# A nanobody against a heavy-metal-associated domain

The target was a heavy-metal-associated domain-containing protein from Capnocytophaga leadbetteri, possibly a single domain of it. The binding site consisted mostly of loops, which offered exposed backbone alongside charged and nonpolar side chains. All structures and outcomes described here were computed, and none came from an assay.

Target sequence: MKTRILLWVVLSFLGLATVNAQQAPNKSKKVTFAVGGNCEQCKARIEKAAYKVKGVKSANWDIKSGNMTLIFDERKCSEADVQKAIAKVGHDAGKERADDEVYNKLHQCCLYERLP

Starting nanobody: EVQLVESGGGLVQAGGSLRLFCAASGFTFDYRRMAWLRQAPGKRREWVADIRSADYTNYADSVKDRFTISRDNAKNTVSLQMNSLKPEDTAIYFCARVYNPYTPSELTYDDAVVYWGQGTQVTVSS

Predicted structure:
């Protein structure tokens, strides 16, 4: 009876031995975020801006949903870097808001309804 | 003044069809994302369909392949063709102008809506 109790305790301690693995940078990190836009002209501008960021592997802004699907190398850039690049060309992206002056110079059909 | 005026609601037998219309005025319609939302008695308002500029459309899973949203920019109208109606489709249907950078499922939230219409009742009897 005592030896069976000891065996159970030893197995429980062996099952608790875990190592906190450090997360390596993901060379193909996939994220999604909303980007404001209306049309194919917006899609071309948004994706072109995203691809200018070193480390971007894929950028697809879906007109229907308004979602950017981004694949990038975390060693070379961040999600925020791409969002800032998109905002610089007049398109609000995730947490990054375009400058009003840049937004207001977009073609009329590209003046999407921004968040307040 | 912005106005969204719905019409075309009514009573219909299960399996039947209705076409809703939304007349929009007081804003530049061509570039605005428009949606149909609905609210059944005692339930939260839900997104049904939305349309961006042109024909970029999204549908809730519950209505996909049965409902068709469309727009006519010359007439400033949004339409909802509803086919194969079920009792579960019974609700007040609202036309809405919605903010652009929300995903379709987020259009259920009240703060996603810029302007609401008054609504039109659709009743589907079994």
């Amino acid at each position: 009876m005592k030896t069976r109790i000891l065996l159970w305790v030893v197995l429980s301690f062996l099952g608790l031995a875990t190592v906190n693995a450090q997360q390596a940078p993901n060379k193909s990190k996939k994220v999604t975020f909303a980007v404001g836009g209306n049309c194919e002209q917006c899609k071309a501008r948004i994706e072109k801006a995203a691809y200018k960021v070193k480390g971007v592997k894929s950028a697809n802004w879906d007109i229907k949903s308004g979602n950017m699907t981004l694949i990038f190398d975390e060693r070379k850039c961040s999600e925020a870097d791409v969002q800032k690049a998109i905002a610089k060309v007049g398109h609000d992206a995730g947490k990054e808001r375009a400058d009003d002056e840049v937004y207001n110079k977009l073609h009329q059909c590209c003046l999407y309804e921004r968040l307040p | 003044e912005v106005q969204l005026v719905e019409s075309g609601g009514g009573l219909v037998q299960a399996g039947g069809s209705l076409r809703l219309f939304c007349a929009a005025s007081g804003f530049t319609f061509d570039y605005r994302r428009m949606a149909w939302l609905r609210q059944a008695p005692g339930k939260r308002r839900e997104w049904v369909a939305d349309i961006r500029s042109a024909d970029y459309t999204n549908y809730a899973d519950s209505v996909k392949d049965r409902f068709t949203i469309s727009r006519d920019n010359a007439k400033n109208t949004v339409s909802l063709q509803m086919n194969s109606l079920k009792p579960e489709d019974t609700a007040i249907y609202f036309c809405a102008r919605v903010y652009n950078p929300y995903t379709p499922s987020e259009l259920t939230y009240d703060d996603a809506v810029v302007y609401w219409g008054q609504g039109t009742q659709v009743t589907v009897s079994s």

Residues are numbered sequentially along each chain, not by an antibody scheme. Each round mutated the incumbent, the best binder up to that point.

## The target's exposed backbone and Glu113

Round 1 tested N58G + N100F. Binder Asn58 had hydrogen-bonded to the backbone of target Lys64, and Asn100 to target Asn38 and the backbone of Gly37 and Glu113. Relative to the incumbent, predicted binding deteriorated. No reliable pose emerged, but neither replacement could supply an amide's side-chain hydrogen bonds.

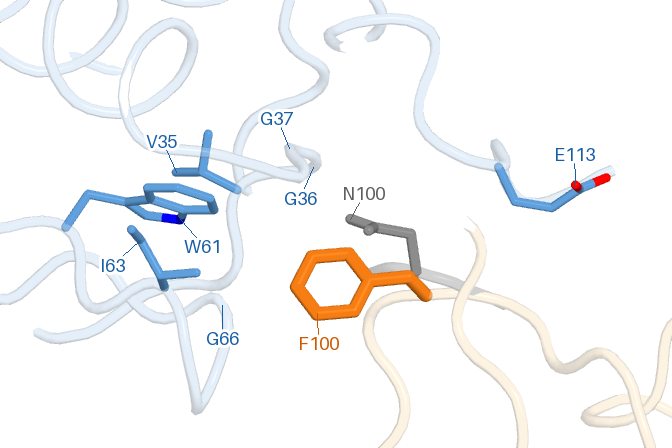
N100F near target Gly36, Gly37 and Glu113, with the old side chain gray, the new one orange and target residues blue. Here and below, any dashes link polar atoms that lie close in one sampled model; some don't hold up in repeat predictions, and the text doesn't count them.

Round 2 introduced N58V + Y99E + V114N. Binder Asn58 had met target Lys64, Tyr99 had lain along target Glu113 to Pro116, and Val114 against target Glu113. So edited, the binder was expected to bind far less strongly. Its placement was uncertain; trading a ring for an acid near Glu113 may have cost packing and added repulsion.

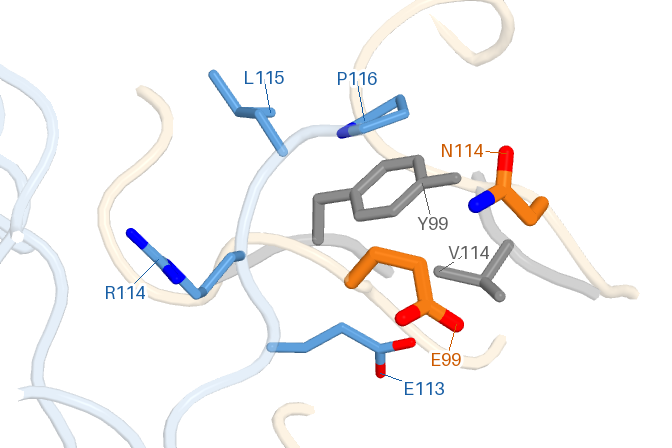
Y99E + V114N overlaid on the earlier pose, beside target Glu113 to Pro116.

In round 3, R52E + R97H replaced binder Arg52, a hydrogen-bond donor to the target backbone at Gly37 and Ile63 to Ser65, and Arg97, salt-bridged to target Glu113. Modelled binding was far worse than the incumbent's. The pose was unresolved, but glutamate cannot donate to carbonyls, and the short, mostly neutral histidine probably surrendered the salt bridge.

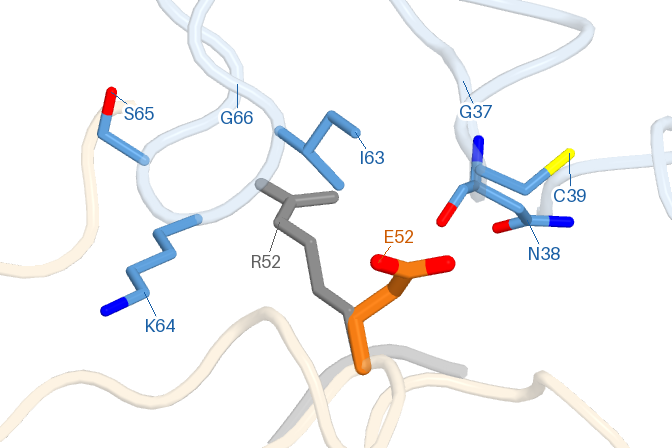
R52E overlaid on the earlier pose, near target Gly37 and Ile63 to Gly66.

Round 4 combined Y31F + N100Q + Y102F. Binder Tyr31 had rested on target Gln108 and Cys109, Tyr102 on target Leu115, while Asn100 bridged target Gly37 and Glu113. The prediction was a much worse binder. Without a dependable structure, one could only suspect that the longer glutamine misplaced its amide, or that the lost hydroxyls mattered.

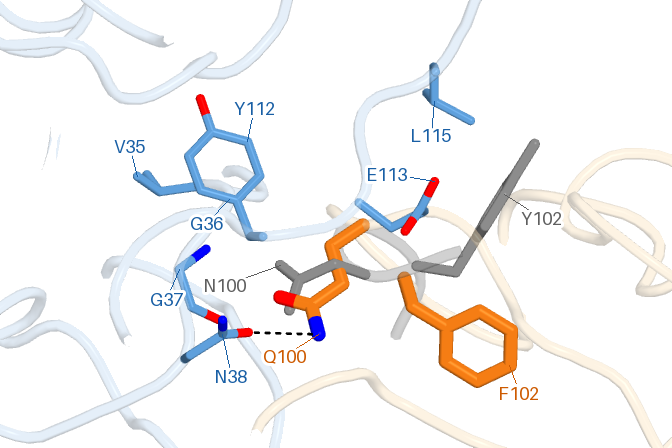
N100Q + Y102F with target Gly37, Asn38, Glu113 and Leu115.

## Around target Ile63 and Lys64

Round 5, Y31F + Y56L + Y99R, revisited binder Tyr31 and Tyr99, which lay against target Gln108 and Leu115 respectively, and changed Tyr56, which had hydrogen-bonded to target Glu40 and covered Ile63 and Lys64. Computed binding went down against the incumbent. No clear pose formed; lost aromatic surface at positions 56 and 99 was a plausible cause.

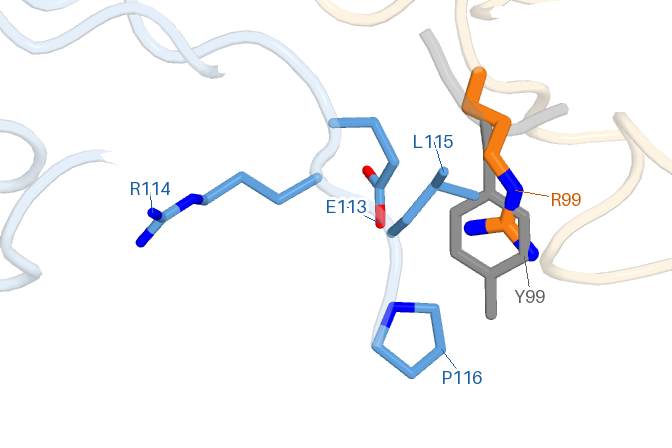
Y99R beside target Glu113, Arg114, Leu115 and Pro116.

Round 6 applied R52M + Y56H, altering the binder's donors to the target backbone around Ile63 and to target Glu40. Predicted binding worsened sharply. The geometry stayed in doubt, although methionine has no side-chain donor and histidine may have fallen short of Glu40.

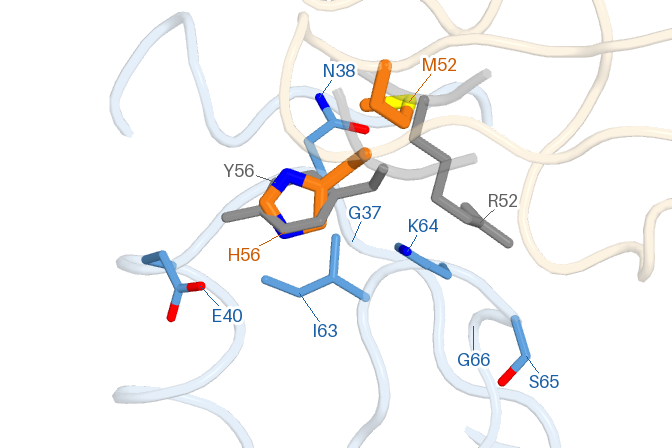
R52M + Y56H near target Gly37, Glu40, Ile63 and Lys64.

Round 7 made T57Y + N58Y + P101I. Binder Thr57 had grazed target Lys64, Asn58 had bonded to that lysine's backbone, and Pro101 had touched target Leu115. Relative to the incumbent, modelled binding deteriorated greatly. The binder could not be placed reliably, perhaps because adjacent tyrosines crowded the Lys64 loop.

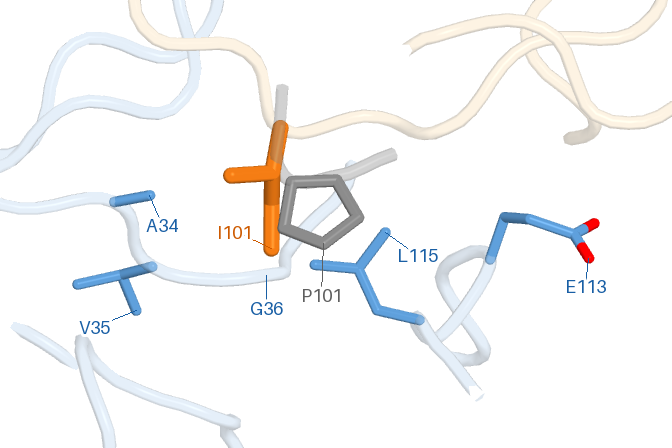
P101I near target Ala34, Val35, Gly36 and Leu115.

Round 8 paired Y31N + R52K. Binder Tyr31 had leaned on target Gln108 and Cys109, and Arg52 had reached the target backbone at Gly37 and Ile63 to Ser65. With these mutations the binder was predicted to bind far more strongly, and it became the incumbent.

Asn31 hydrogen-bonded to the backbone of target Gln108 and Leu111 and, through its own backbone, to target Asn38. Lys52 kept the bonds to target Gly37 and Ile63. Binder Arg32 and Pro101 gained packing against target Glu113 and Gly36 respectively, while binder Ser53 lost its bond to target Asn38. Smaller donors may have fitted the exposed backbone better, though neither mutation was tested alone.

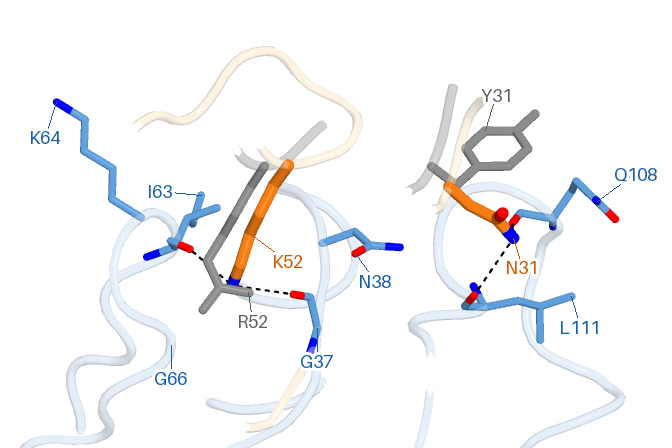
Y31N + R52K with target Gly37, Asn38, Ile63, Gln108 and Leu111.

## CDR3 and CDR2 along the target's loops

Round 9 tried P101F + Y109G + V113I. Binder Pro101 had sat against target Gly36 and Leu115, whereas binder Tyr109 and Val113 had no lasting target contact. Computed binding was far worse than the incumbent's. No trustworthy pose explained this, though changes away from the interface could have disturbed the shape of CDR3.

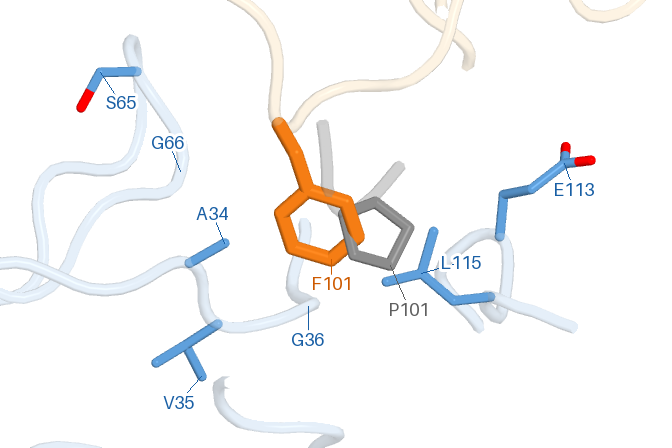
P101F near target Ala34, Gly36, Ser65 and Leu115.

Round 10 brought Y56M + N58R + T103V. Binder Tyr56 and Asn58 had hydrogen-bonded to target Glu40 and Lys64 respectively, and Thr103 had brushed target Ser65 and Asn67. The result was a much poorer predicted binder. Its pose was indefinite, but methionine lacked the hydroxyl for Glu40, and arginine may have been repelled by Lys64.

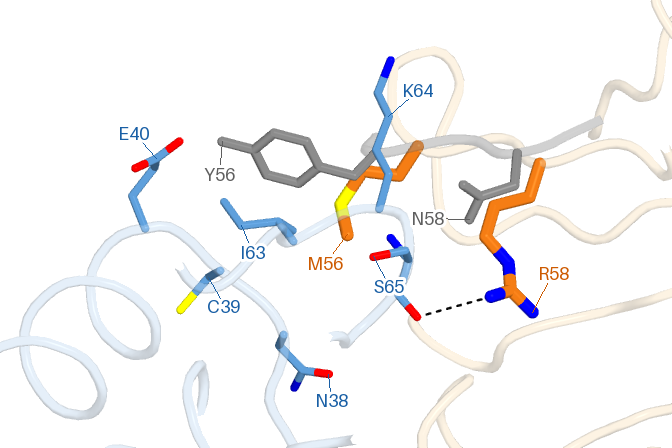
Y56M + N58R beside target Glu40, Ile63 and Lys64.

Round 11 examined D55G + P101F + D111R. Of these binder residues, only Pro101 had steadily touched the target, at Gly36 and Leu115. Predicted binding went up, and this variant became the incumbent.

Phe101 spread across target Ala34, Val35, Asp92, Ala93, Gly94 and Leu115, while binder Gly55 and Arg111 made no stable contact. Binder Asn31 lost its bond to target Leu111, and Val114 its packing against target Glu113. The ring probably helped by covering surface beyond proline's reach. Yet round 9 had put the same mutation into the same incumbent, so its companions evidently mattered.

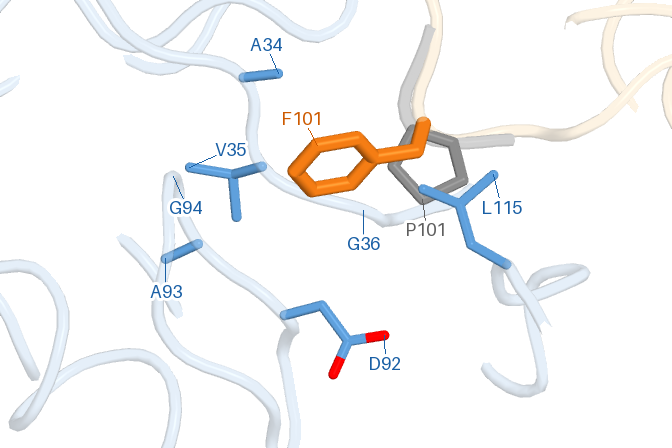
P101F with target Ala34, Val35, Asp92 to Gly94 and Leu115.

In round 12, A54V + Y56D changed binder Ala54, which had skimmed target Asn38 and Cys39, and Tyr56, the partner of target Glu40, Ile63 and Lys64. Modelled binding worsened greatly. No firm pose was found; aspartate probably sacrificed ring packing while bringing like charge toward Glu40.

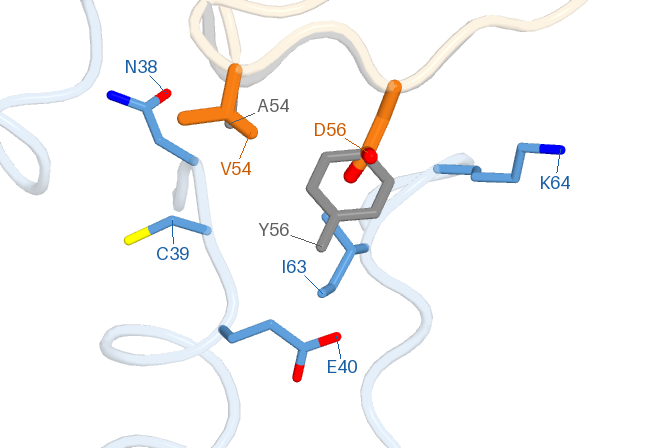
A54V + Y56D overlaid on the earlier pose, near target Cys39, Glu40 and Lys64.

## The surface between target Val35, Asp92 and Leu115

Round 13, K52R + F101P + T103D, restored two starting residues and added an acid. Binder Lys52 had bonded to target Gly37 and Ile63, Phe101 had covered the patch around target Ala93, and Thr103 had lightly touched target Ser65 and Asn67. Against the incumbent, predicted binding deteriorated steeply.

Arg52 retained those bonds, but Pro101 reached only target Ala34 to Gly36, and Asp103 found no steady partner. Binder Tyr102 and Pro104 also left target Leu115 and Ser65. Lost CDR3 packing probably outweighed the contacts regained by binder Asn31 and Val114.

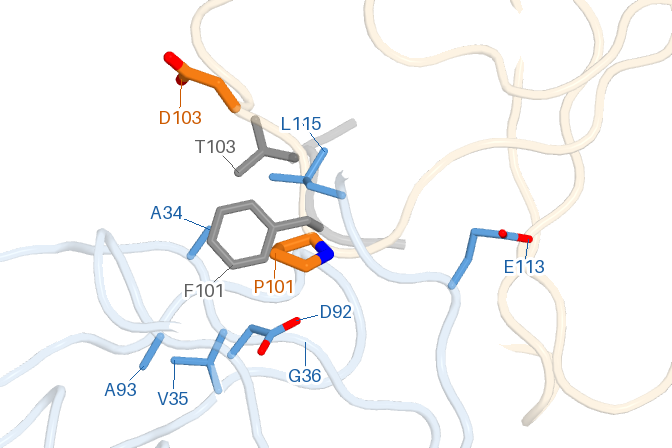
F101P + T103D with target Ala34 to Gly36, Asp92 and Leu115.

Round 14 made F101Y + V114L. Binder Phe101 had lain among target Val35, Asp92 and Leu115, and Val114 had scarcely reached target Glu113. This binder was expected to bind far less strongly than the incumbent. Its pose was unsettled, but the added hydroxyl may have fitted poorly where the plain ring had sat.

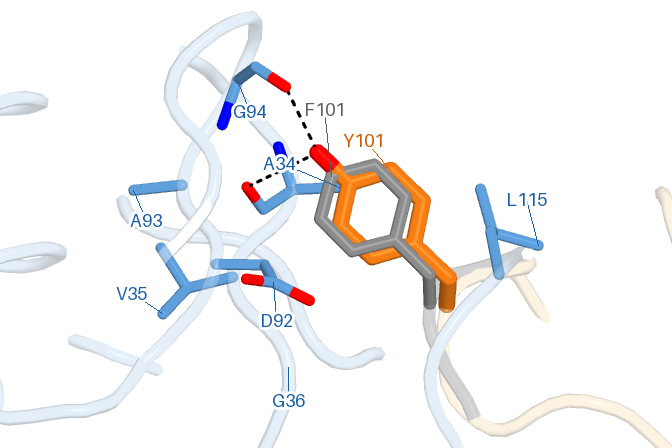
F101Y near target Val35, Asp92, Ala93 and Leu115.

Round 15 combined S53T + Y56W + N100Y. Binder Ser53 had grazed target Asn38 and Cys109, Tyr56 had bonded to target Glu40, and Asn100 to target Gly37, Asn38 and Glu113. Computed binding fell far below the incumbent's. No credible pose appeared; every replacement was larger, suggesting crowding as well as broken hydrogen bonds.

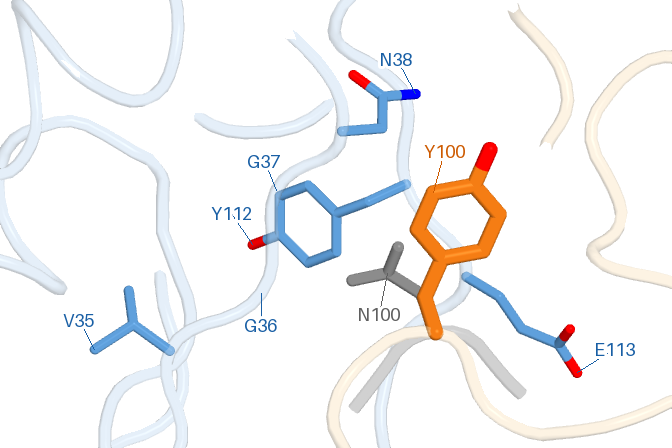
N100Y among target Gly37, Asn38, Tyr112 and Glu113.

Round 16 tested K52R + N58S + F101Y. Binder Lys52 and Asn58 had held the target backbone at Gly37, Ile63 and Lys64, and Phe101 had covered the patch around target Ala93. The prediction was a far worse binder.

Arg52 bonded to target Ile63 and Lys64 but not Gly37, and Ser58 hardly touched Lys64. Tyr101 hydrogen-bonded to target Asp92 but left Ala93 and Gly94. Despite gains at binder Asn31, Ala54 and Val114, binder Asn100 lost its backbone bond to target Glu113 and its packing against Tyr112. Accommodating the hydroxyl may have displaced CDR3, consistent with round 14, although neither round isolated it.

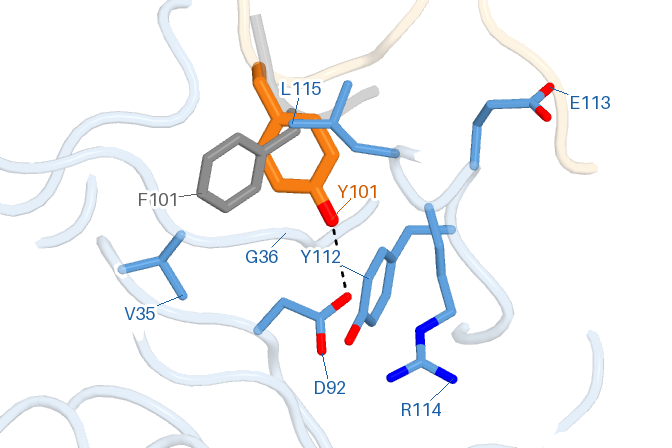
F101Y with target Val35, Asp92 and Tyr112 to Leu115.

## The whole interface

The best design came from round 11 and carried Y31N + R52K + D55G + P101F + D111R. It was predicted to bind far better than the starting nanobody, with moderate confidence in its modelled interface.

Final nanobody: EVQLVESGGGLVQAGGSLRLFCAASGFTFDNRRMAWLRQAPGKRREWVADIKSAGYTNYADSVKDRFTISRDNAKNTVSLQMNSLKPEDTAIYFCARVYNFYTPSELTYDRAVVYWGQGTQVTVSS

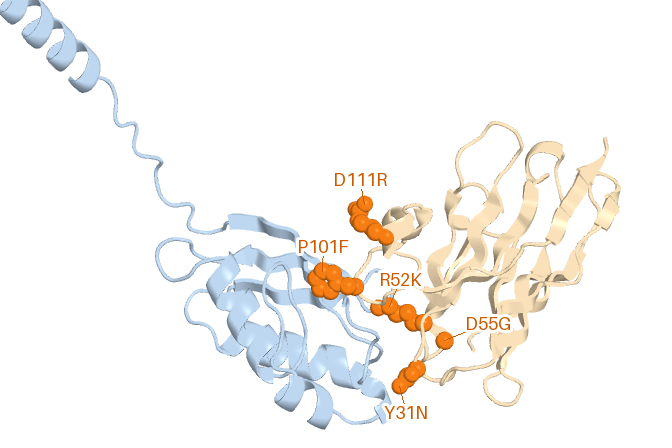
The final complex, with the target pale blue, the binder pale orange and side chains changed from the start as orange spheres.

The predictions favored well-fitted hydrogen-bond donors facing the target's backbone: binder Lys52 for target Gly37 and Ile63, Asn58 for target Lys64, and Asn100 between target Gly37 and Glu113. Binder Asn31 arrived with Lys52 but kept no steady contact in the final model. Positive charge from binder Arg32 and Arg97 complemented target Glu113.

Aromatic rings supplied much of the favored packing: binder Tyr56 over target Ile63 and Lys64 with a bond to Glu40, Tyr99 and Tyr102 around target Leu115, and Phe101 across target Val35 and Ala93.

The predictions disfavored variants with acids at binder positions 52, 56 or 99, larger residues at 100, tyrosine or a return to proline at 101, or any tested replacement of Tyr56 or Asn58. Because mutations always came in groups, these preferences were inferred from combinations, and even residues with no target contact appeared able to change the outcome.